Student: The target is a YopX family protein from Carnobacterium maltaromaticum: MREIKFRGKNNEGSWRYGLLTFIFNRYAIAHVENENTVDLIEKESIGQYTGLLDKELNEIYEDDLLDVDYPNGTFLAKVVYELGSFHIVAVKGSIIDYFPKNWNDNVLGLTALHWEQDCTDGNAIDSVKIVGNIHENTSLLEAVE

Its site consists mostly of loops and helices, and the binder is an antibody Fv that starts as: VH: QVQLVQSGAELKKPGSSVKVSCKASGYIFTDAYMNWVKQAPGQGLEWIGRIDPKNGETHYNQDFKDKATLTVDKSTNTAYMELSSLRSEDTAVYYCARETLPPKFDWGQGTLVTVSS VL: DIQMTQSPSTLSASVGDRVTITCKASENVRGFLSWYQQKPGKAPKLLIYGASKLKTGVPSRFSGSGSGTDFTLTISSLQPDDFATYYCGQSDDFPLTFGQGTKVEVK

Folding the sequences together gives this model.
């Protein structure tokens, strides 16, 4: 069964993890272990757990930054949710720069990365490592401006 | 698990044609390219062409563009290669091969086509 | 067209030997290089993809290295099951092309 959970940053900059709720016209994280408390969070920081793990078994969330080890080289990518799925977008250039020249696809889904590896033991993707997220690691996004 | 099962051996006369089938299972047929490869007796591997089952788009090796025609039937998850105007040099084992990123290939068992008078 | 040249064409070896096969591309194929094993009457079997990535179920005595134009397949300690013909193949650009093969045979 796919685990459904979210994260969001509170007004002190701390990440909160749990169930997403909407109360008093504000977004909040409710906690499985303490149903009587909610944490108000910044709407723009909300990210969903993808159901997939990086190569070190850390949980991959929407807006995470990944170091991707691919045949044409290692590149930095961010996790996005679009058109009903999680996929990656290269931080510099286009994802197609990392495909063979003879390949037509311009999208690389997280599930496709897992699917492409031979072993599907659990939900880990062997070719990726979480190195940050877009809400805290803006220097990774701006390193070559 | 991915399986590619090809049609049986064919014995053909010069000038005729042959249609080799490759039935796929164990994956979503339209999510991967299908390639065809020739191996003449005692020789290496030669790429014939590739078809995208999603839309029927093909790319051919120039050496085979007037020899081979690649098609698919999405309703039966089957790829086909037709060889026309058969000659003795068309005698070979023909493989289908599924291609996914970051290009990986899964091969069918091969189909021997023999062209003799 | 990108030409793939393997060396050597034939290699005589004994069980336990370290075997090295090279593959040179006439143009940069980046990391889009695979290695295949083929035994008589059988389909090619994928060993290595992405130049160095080992396919699941392939023994760890097989390894691949290189990028760009120069690639190497290594068998660290040859086993009886490893006597076969080996091919490299590039899949970066059309037409897809293969090396001419390296036959590894009993010394």
């Amino acid at each position: 069964m796919r685990e459904i959970k979210f994260r969001g940053k509170n007004n002190e900059g701390s990440w909160r993890y749990g169930l997403l709720t909407f109360i008093f016209n504000r977004y909040a994280i409710a906690h499985v272990e303490n149903e009587n408390t909610v944490d108000l969070i910044e709407k723009e920081s909300i990210g969903q757990y993808t159901g997939l793990l990086d190569k070190e078994l850390n949980e991959i969330y929407e807006d995470d930054l990944l170091d991707v080890d691919y045949p044409n080289g290692t590149f930095l990518a961010k996790v996005v949710y679009e058109l009903g799925s999680f996929h990656i977008v290269a931080v510099k250039g286009s994802i197609i720069d990392y495909f063979p020249k003879n390949w037509n696809d311009n999208v690389l889904g997280l599930t496709a990365l897992h699917w492409e590896q031979d072993c599907t033991d659990g939900n880990a993707i062997d070719s990726v490592k979480i190195v940050g997220n877009i809400h805290e690691n803006t220097s990774l996004l701006e390193a070559v401006e | 698990q991915v399986q590619l099962v090809q049609s049986g051996a064919e014995l053909k006369k010069p000038g005729s044609s042959v249609k080799v089938s490759c039935k796929a299972s164990g994956y979503i047929f339209t999510d991967a390219y299908m390639n065809w490869v020739k191996q003449a007796p005692g020789q290496g591997l030669e790429w014939i062409g590739r078809i995208d089952p999603k839309n029927g788009e093909t790319h051919y090796n120039q050496d085979f563009k007037d020899k081979a025609t690649l098609t698919v039937d999405k309703s039966t998850n089957t790829a086909y290669m037709e060889l026309s105007s058969l000659r003795s040099e068309d005698t070979a084992v023909y493989y289908c091969a599924r291609e996914t990123l970051p290009p990986k290939f899964d091969w069918g068992q091969g189909t021997l086509v023999t062209v003799s008078s | 067209d990108i030409q793939m040249t393997q060396s050597p064409s034939t290699l005589s070896a004994s069980v336990g030997d370290r075997v090295t096969i090279t593959c040179k591309a006439s143009e940069n194929v980046r990391g889009f290089l695979s290695w295949y094993q083929q035994k008589p009457g059988k389909a090619p079997k994928l060993l290595i993809y992405g130049a160095s990535k080992l396919k699941t179920g392939v023994p760890s005595r097989f390894s691949g290295s290189g990028s760009g134009t120069d690639f190497t397949l290594t068998i660290s300690s040859l086993q009886p099951d490893d006597f076969a013909t080996y091919y490299c193949g590039q899949s970066d650009d059309f037409p897809l092309t293969f090396g001419q093969g390296t036959k590894v045979e009993v010394k």

Tutor: All structures and binding effects here are computed, with no experimental measurements. Numbering is sequential along each chain. HC and LC mark the antibody's heavy and light chains; unmarked residues are the target's.

Student: What about HC D31Y/T100I/L101F? HC D31 has no steady contact, HC T100 grazes W103, and HC L101 packs against F99, P100, W103 and E116.

Tutor: This variant ranks far better and becomes the parent sequence. HC Y31 reaches T111 and A112, HC I100 still grazes W103, and HC F101 nestles among F75, Y98, F99, W103, L108 and L113. Burying more nonpolar surface probably helps, though no mutation is isolated.

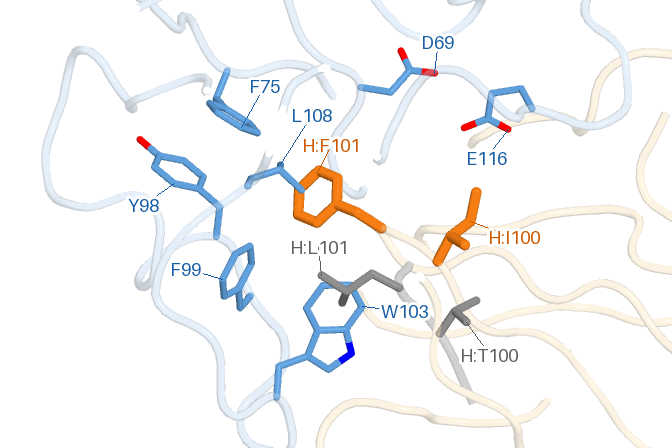
HC L101F/T100I near Y98, F99 and W103, with old side chains gray, new ones orange and target residues blue. Dashes in these pictures mark polar contacts in a single prediction; the text counts only contacts that most of the models share.

Student: And HC Y33H with LC S91G? HC Y33 lies against W103 and hydrogen-bonds to the N104 backbone; the LC S91 backbone bonds to N102.

Tutor: Computed binding goes down. LC G91 keeps its bond, and HC H33 retains W103 but loses N104, perhaps because histidine is too short.

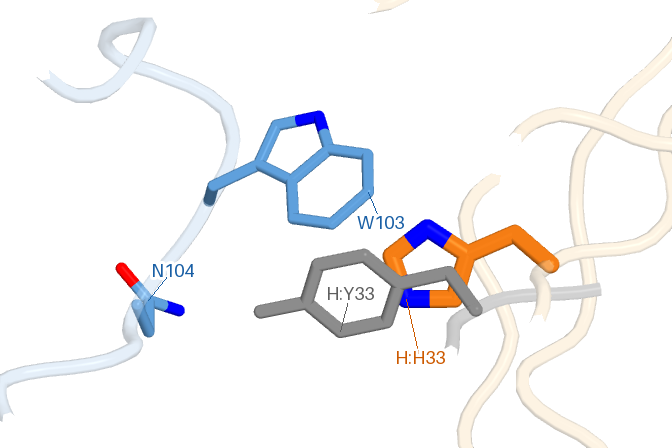
HC Y33H beside W103 and N104.

Student: Suppose LC S91G comes with LC S52K instead, replacing a serine that hydrogen-bonds to N72?

Tutor: That ranks worse too. LC K52 finds no steady partner, while the N102 bond survives. Losing N72 may matter, but both variants share the glycine, which could loosen CDR-L3.

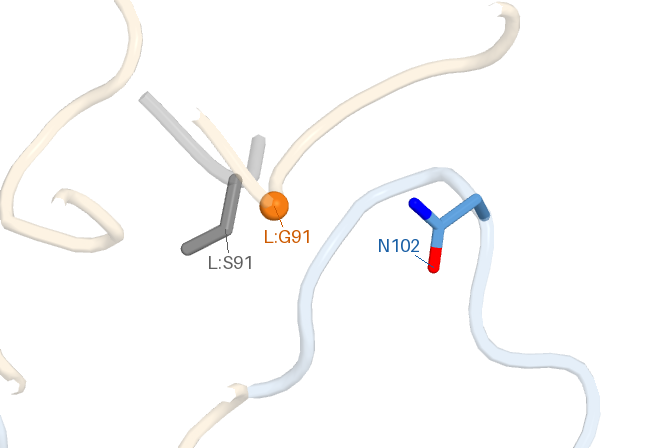
LC S91G beside N102.

Student: What of HC P103T with LC F32Y? The proline touches P100; the phenylalanine touches P71, F99 and P100.

Tutor: The modelled interaction gets stronger, making this the parent sequence. The pose shifts: HC T103 only brushes P71, while LC Y32 adds N72 and a hydrogen bond to the Y98 backbone. HC Y31 now meets W115, and HC R98 pairs with D118. Either the new hydroxyl or a less constrained CDR-H3 could be responsible.

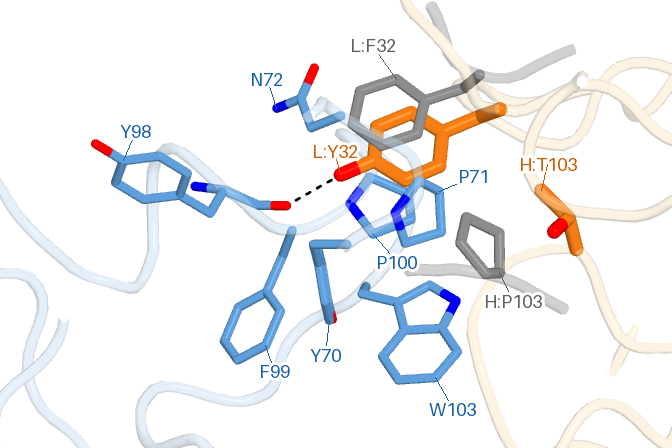
LC F32Y and HC P103T near P71, Y98, F99 and P100.

Student: Take HC Y27H with LC S91A. HC Y27 rests on W115, and LC S91 has its backbone bond to N102.

Tutor: The ranking is about level, so the parent sequence stays. HC H27 trades W115 for D118 and C119, possibly an even exchange. LC A91 keeps the bond, suggesting that the serine hydroxyl is dispensable.

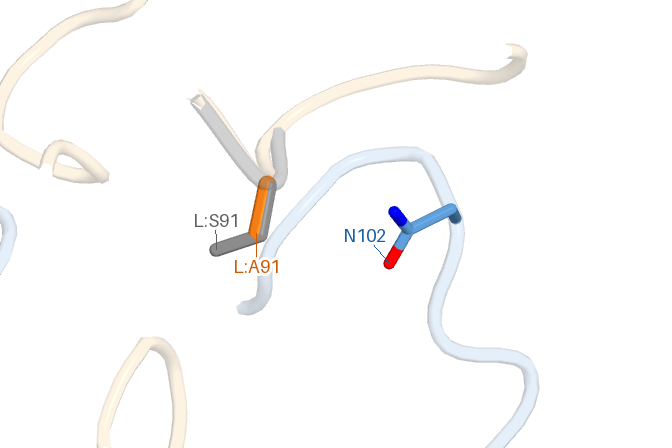
LC S91A beside N102.

Student: How does HC R50S with LC G50W fare? The arginine bonds to the N102 backbone, and the glycine barely reaches P71.

Tutor: It is predicted to impair binding severely. HC S50 has no steady contact. LC W50 packs against Y70 and P71, but HC F101 loses P71. Both the missing bond and crowding by tryptophan are plausible causes.

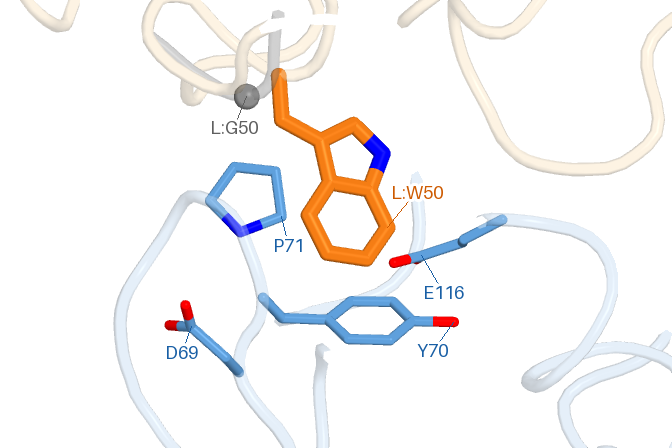
LC G50W near Y70 and P71.

Student: And LC R30I/K53R? LC R30 touches N72 and bonds to the D97 and F99 backbones; LC K53 forms salt bridges with D69 and E116.

Tutor: Computed binding falls sharply. LC R53 keeps D69 and gains Y70 and P71, but loses the E116 bridge. LC I30 merely skims N72. Isoleucine's side chain cannot donate hydrogen bonds, which likely contributes.

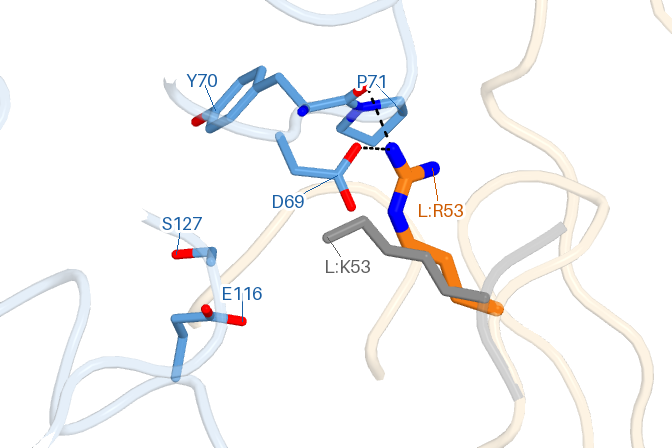
LC K53R near D69, Y70, P71 and E116.

Student: What about HC I100L with LC G31L/Y49N? HC I100 packs against W115, LC G31 grazes P71 and N72, and framework residue LC Y49 touches and hydrogen-bonds to E116.

Tutor: This ranks far worse. HC L100 contacts A112, W115 and E116, and LC L31 meets N72, but the short LC N49 loses E116. That loss may outweigh the extra packing, or either leucine may fit poorly.

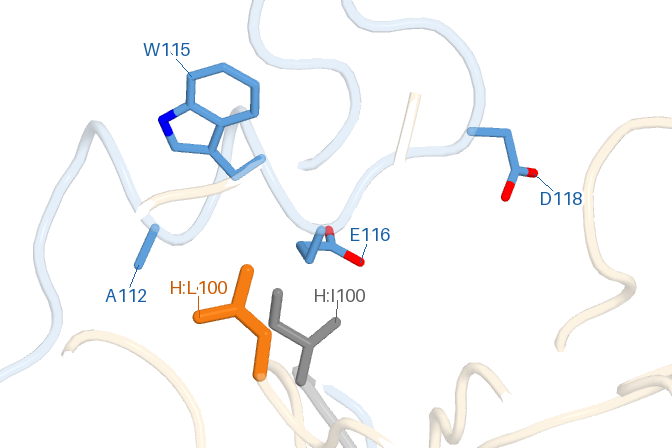
HC I100L near A112, W115 and E116.

Student: And HC R50Q/P102A? HC R50 holds the N102 backbone, while HC P102 sits against Y70, P100 and W103.

Tutor: It ranks far worse, with a pose too uncertain to read contacts from. Both replacements of HC R50 fare badly, which hints that arginine matters, though neither comes alone.

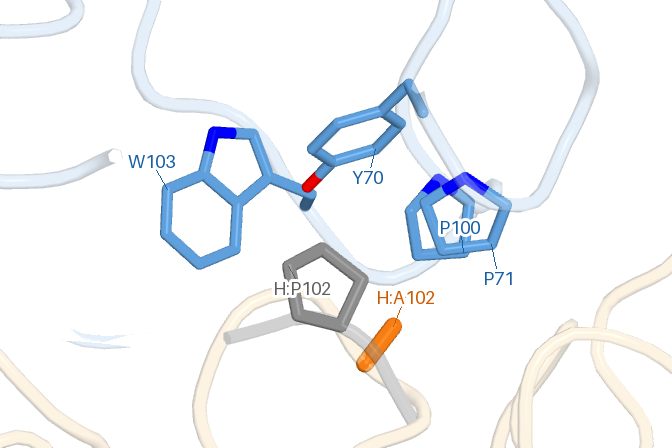
HC P102A with Y70, P71, P100 and W103.

Student: What does HC D52E/K104R do? HC D52 grazes N104; HC K104 bonds to the E116 backbone and forms a salt bridge with D118.

Tutor: It is predicted to destabilize the complex greatly. HC R104 preserves those contacts, but HC E52 brings its negative charge close to D105. Repulsion is a likely cause, although bonds from HC E99 to W103 and LC Y49 to E116 also disappear.

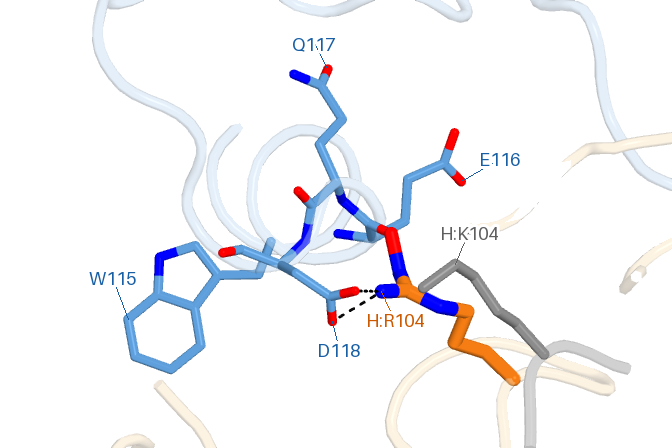
HC K104R near E116 and D118.

Student: Suppose it is HC D52Q/R98H, changing that same aspartate and the arginine paired with D118?

Tutor: Computed binding is essentially unchanged, and the parent sequence stands. HC Q52 hydrogen-bonds to N104, while HC H98 has no steady contact. Gain and loss may cancel. Glutamine is about glutamate's size, which supports charge as the earlier problem.

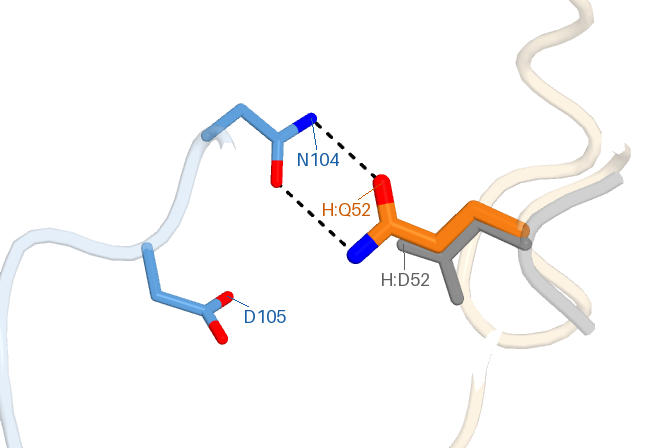
HC D52Q beside N104 and D105.

Student: What about HC T103S with LC Y32F? The threonine brushes P71; the tyrosine covers P71, N72, F99 and P100 and bonds to the Y98 backbone.

Tutor: This is predicted to improve binding and becomes the parent sequence. LC F32 keeps the packing without the bond, and HC S103 still barely meets P71. With phenylalanine restored, only HC P103S separates this from the first variant, so the net gain belongs to that mutation. Its contacts don't explain why; loop shape might.

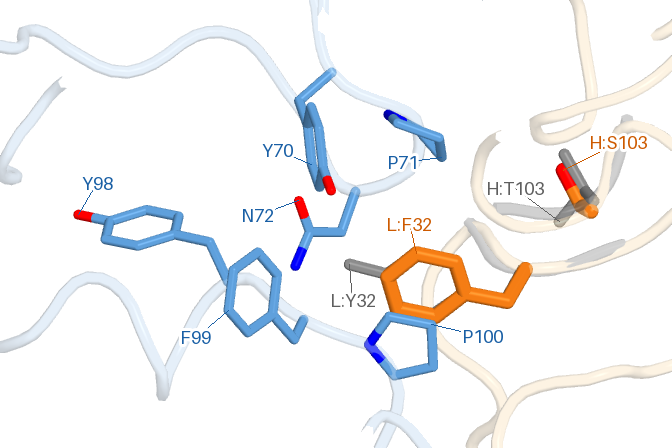
LC Y32F and HC T103S near P71, Y98, F99 and P100.

Student: And LC G50Y/D93V? The glycine scarcely touches P71, and the aspartate lies against K101.

Tutor: The modelled interaction gets much weaker. LC V93 still touches K101, without a complementary charge. LC Y50 bonds to Y70 and packs against it and P71, while HC F101 loses P71 and HC P102 loses Y70. As with tryptophan, a large ring here seems to compete with CDR-H3.

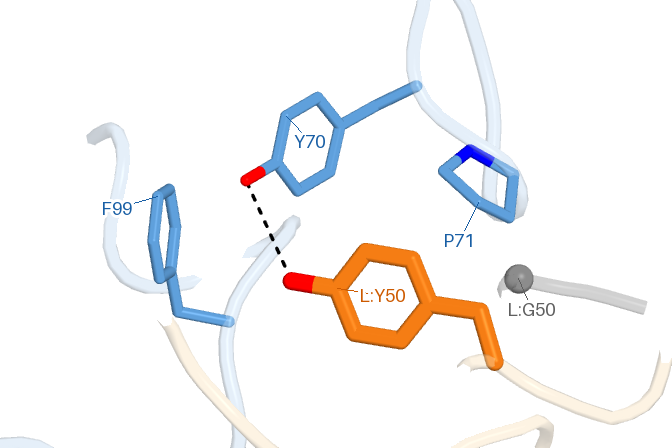
LC G50Y near Y70, P71 and F99.

Student: How about HC Y27V/P102A? HC Y27 leans on W115, and HC P102 on Y70, P100 and W103.

Tutor: It ranks worse. HC A102 keeps those neighbors and adds P71, but HC V27 barely reaches W115, and HC I100 loses it. Thinner coverage of W115, uncompensated this time, or lost proline rigidity could explain it.

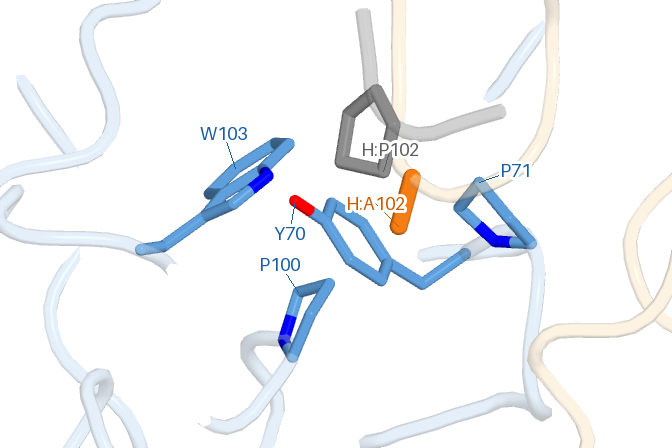
HC P102A near Y70, P71, P100 and W103.

Student: And HC I100T with LC G50A/L96P? HC I100 packs against W115, while LC G50 grazes P71 and LC L96 grazes N102.

Tutor: Computed binding drops. HC T100 only skims W103 and W115, LC A50 packs against P71, and LC P96 remains marginal. HC P102 loses Y70. Reduced nonpolar contact or renewed crowding may be responsible.

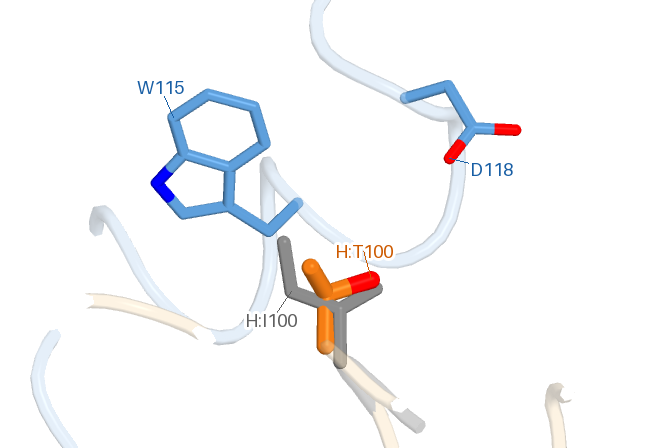
HC I100T near W115 and D118.

Student: Which design ranks best overall?

Tutor: The one carrying HC D31Y/T100I/L101F/P103S, which ranks far better than the start and has a confidently predicted interface: VH: QVQLVQSGAELKKPGSSVKVSCKASGYIFTYAYMNWVKQAPGQGLEWIGRIDPKNGETHYNQDFKDKATLTVDKSTNTAYMELSSLRSEDTAVYYCAREIFPSKFDWGQGTLVTVSS VL: DIQMTQSPSTLSASVGDRVTITCKASENVRGFLSWYQQKPGKAPKLLIYGASKLKTGVPSRFSGSGSGTDFTLTISSLQPDDFATYYCGQSDDFPLTFGQGTKVEVK

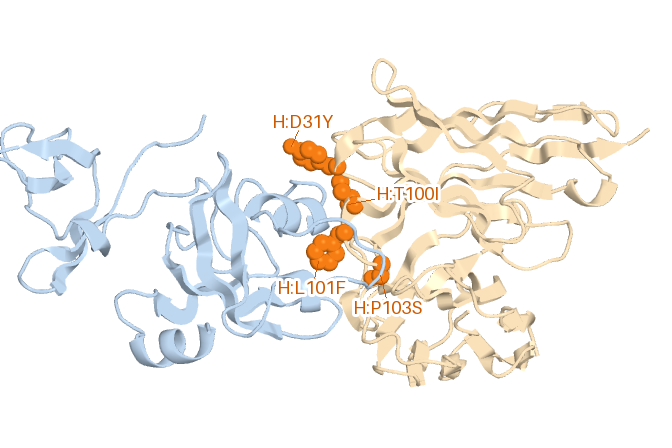
The final complex, with the target pale blue, the binder pale orange and side chains that differ from the start as orange spheres.

Student: So what does this target want from a binder?

Tutor: The predictions favor aromatic and nonpolar side chains over its rings: HC Y27, Y31 and I100 on W115, HC Y33 on W103, HC F101 and P102 around Y70, and LC F32 across P71, F99 and P100. Serine is preferred to proline at HC 103.

They also favor keeping the polar anchors: HC R50 and LC R30 for backbone hydrogen bonds, LC Y49 for E116, and LC K53 and HC K104 for the acidic D69, E116 and D118. Although the mutations come in combinations, the results argue against large rings at LC 50, glycine at LC 91, and an acidic side chain reaching toward D105.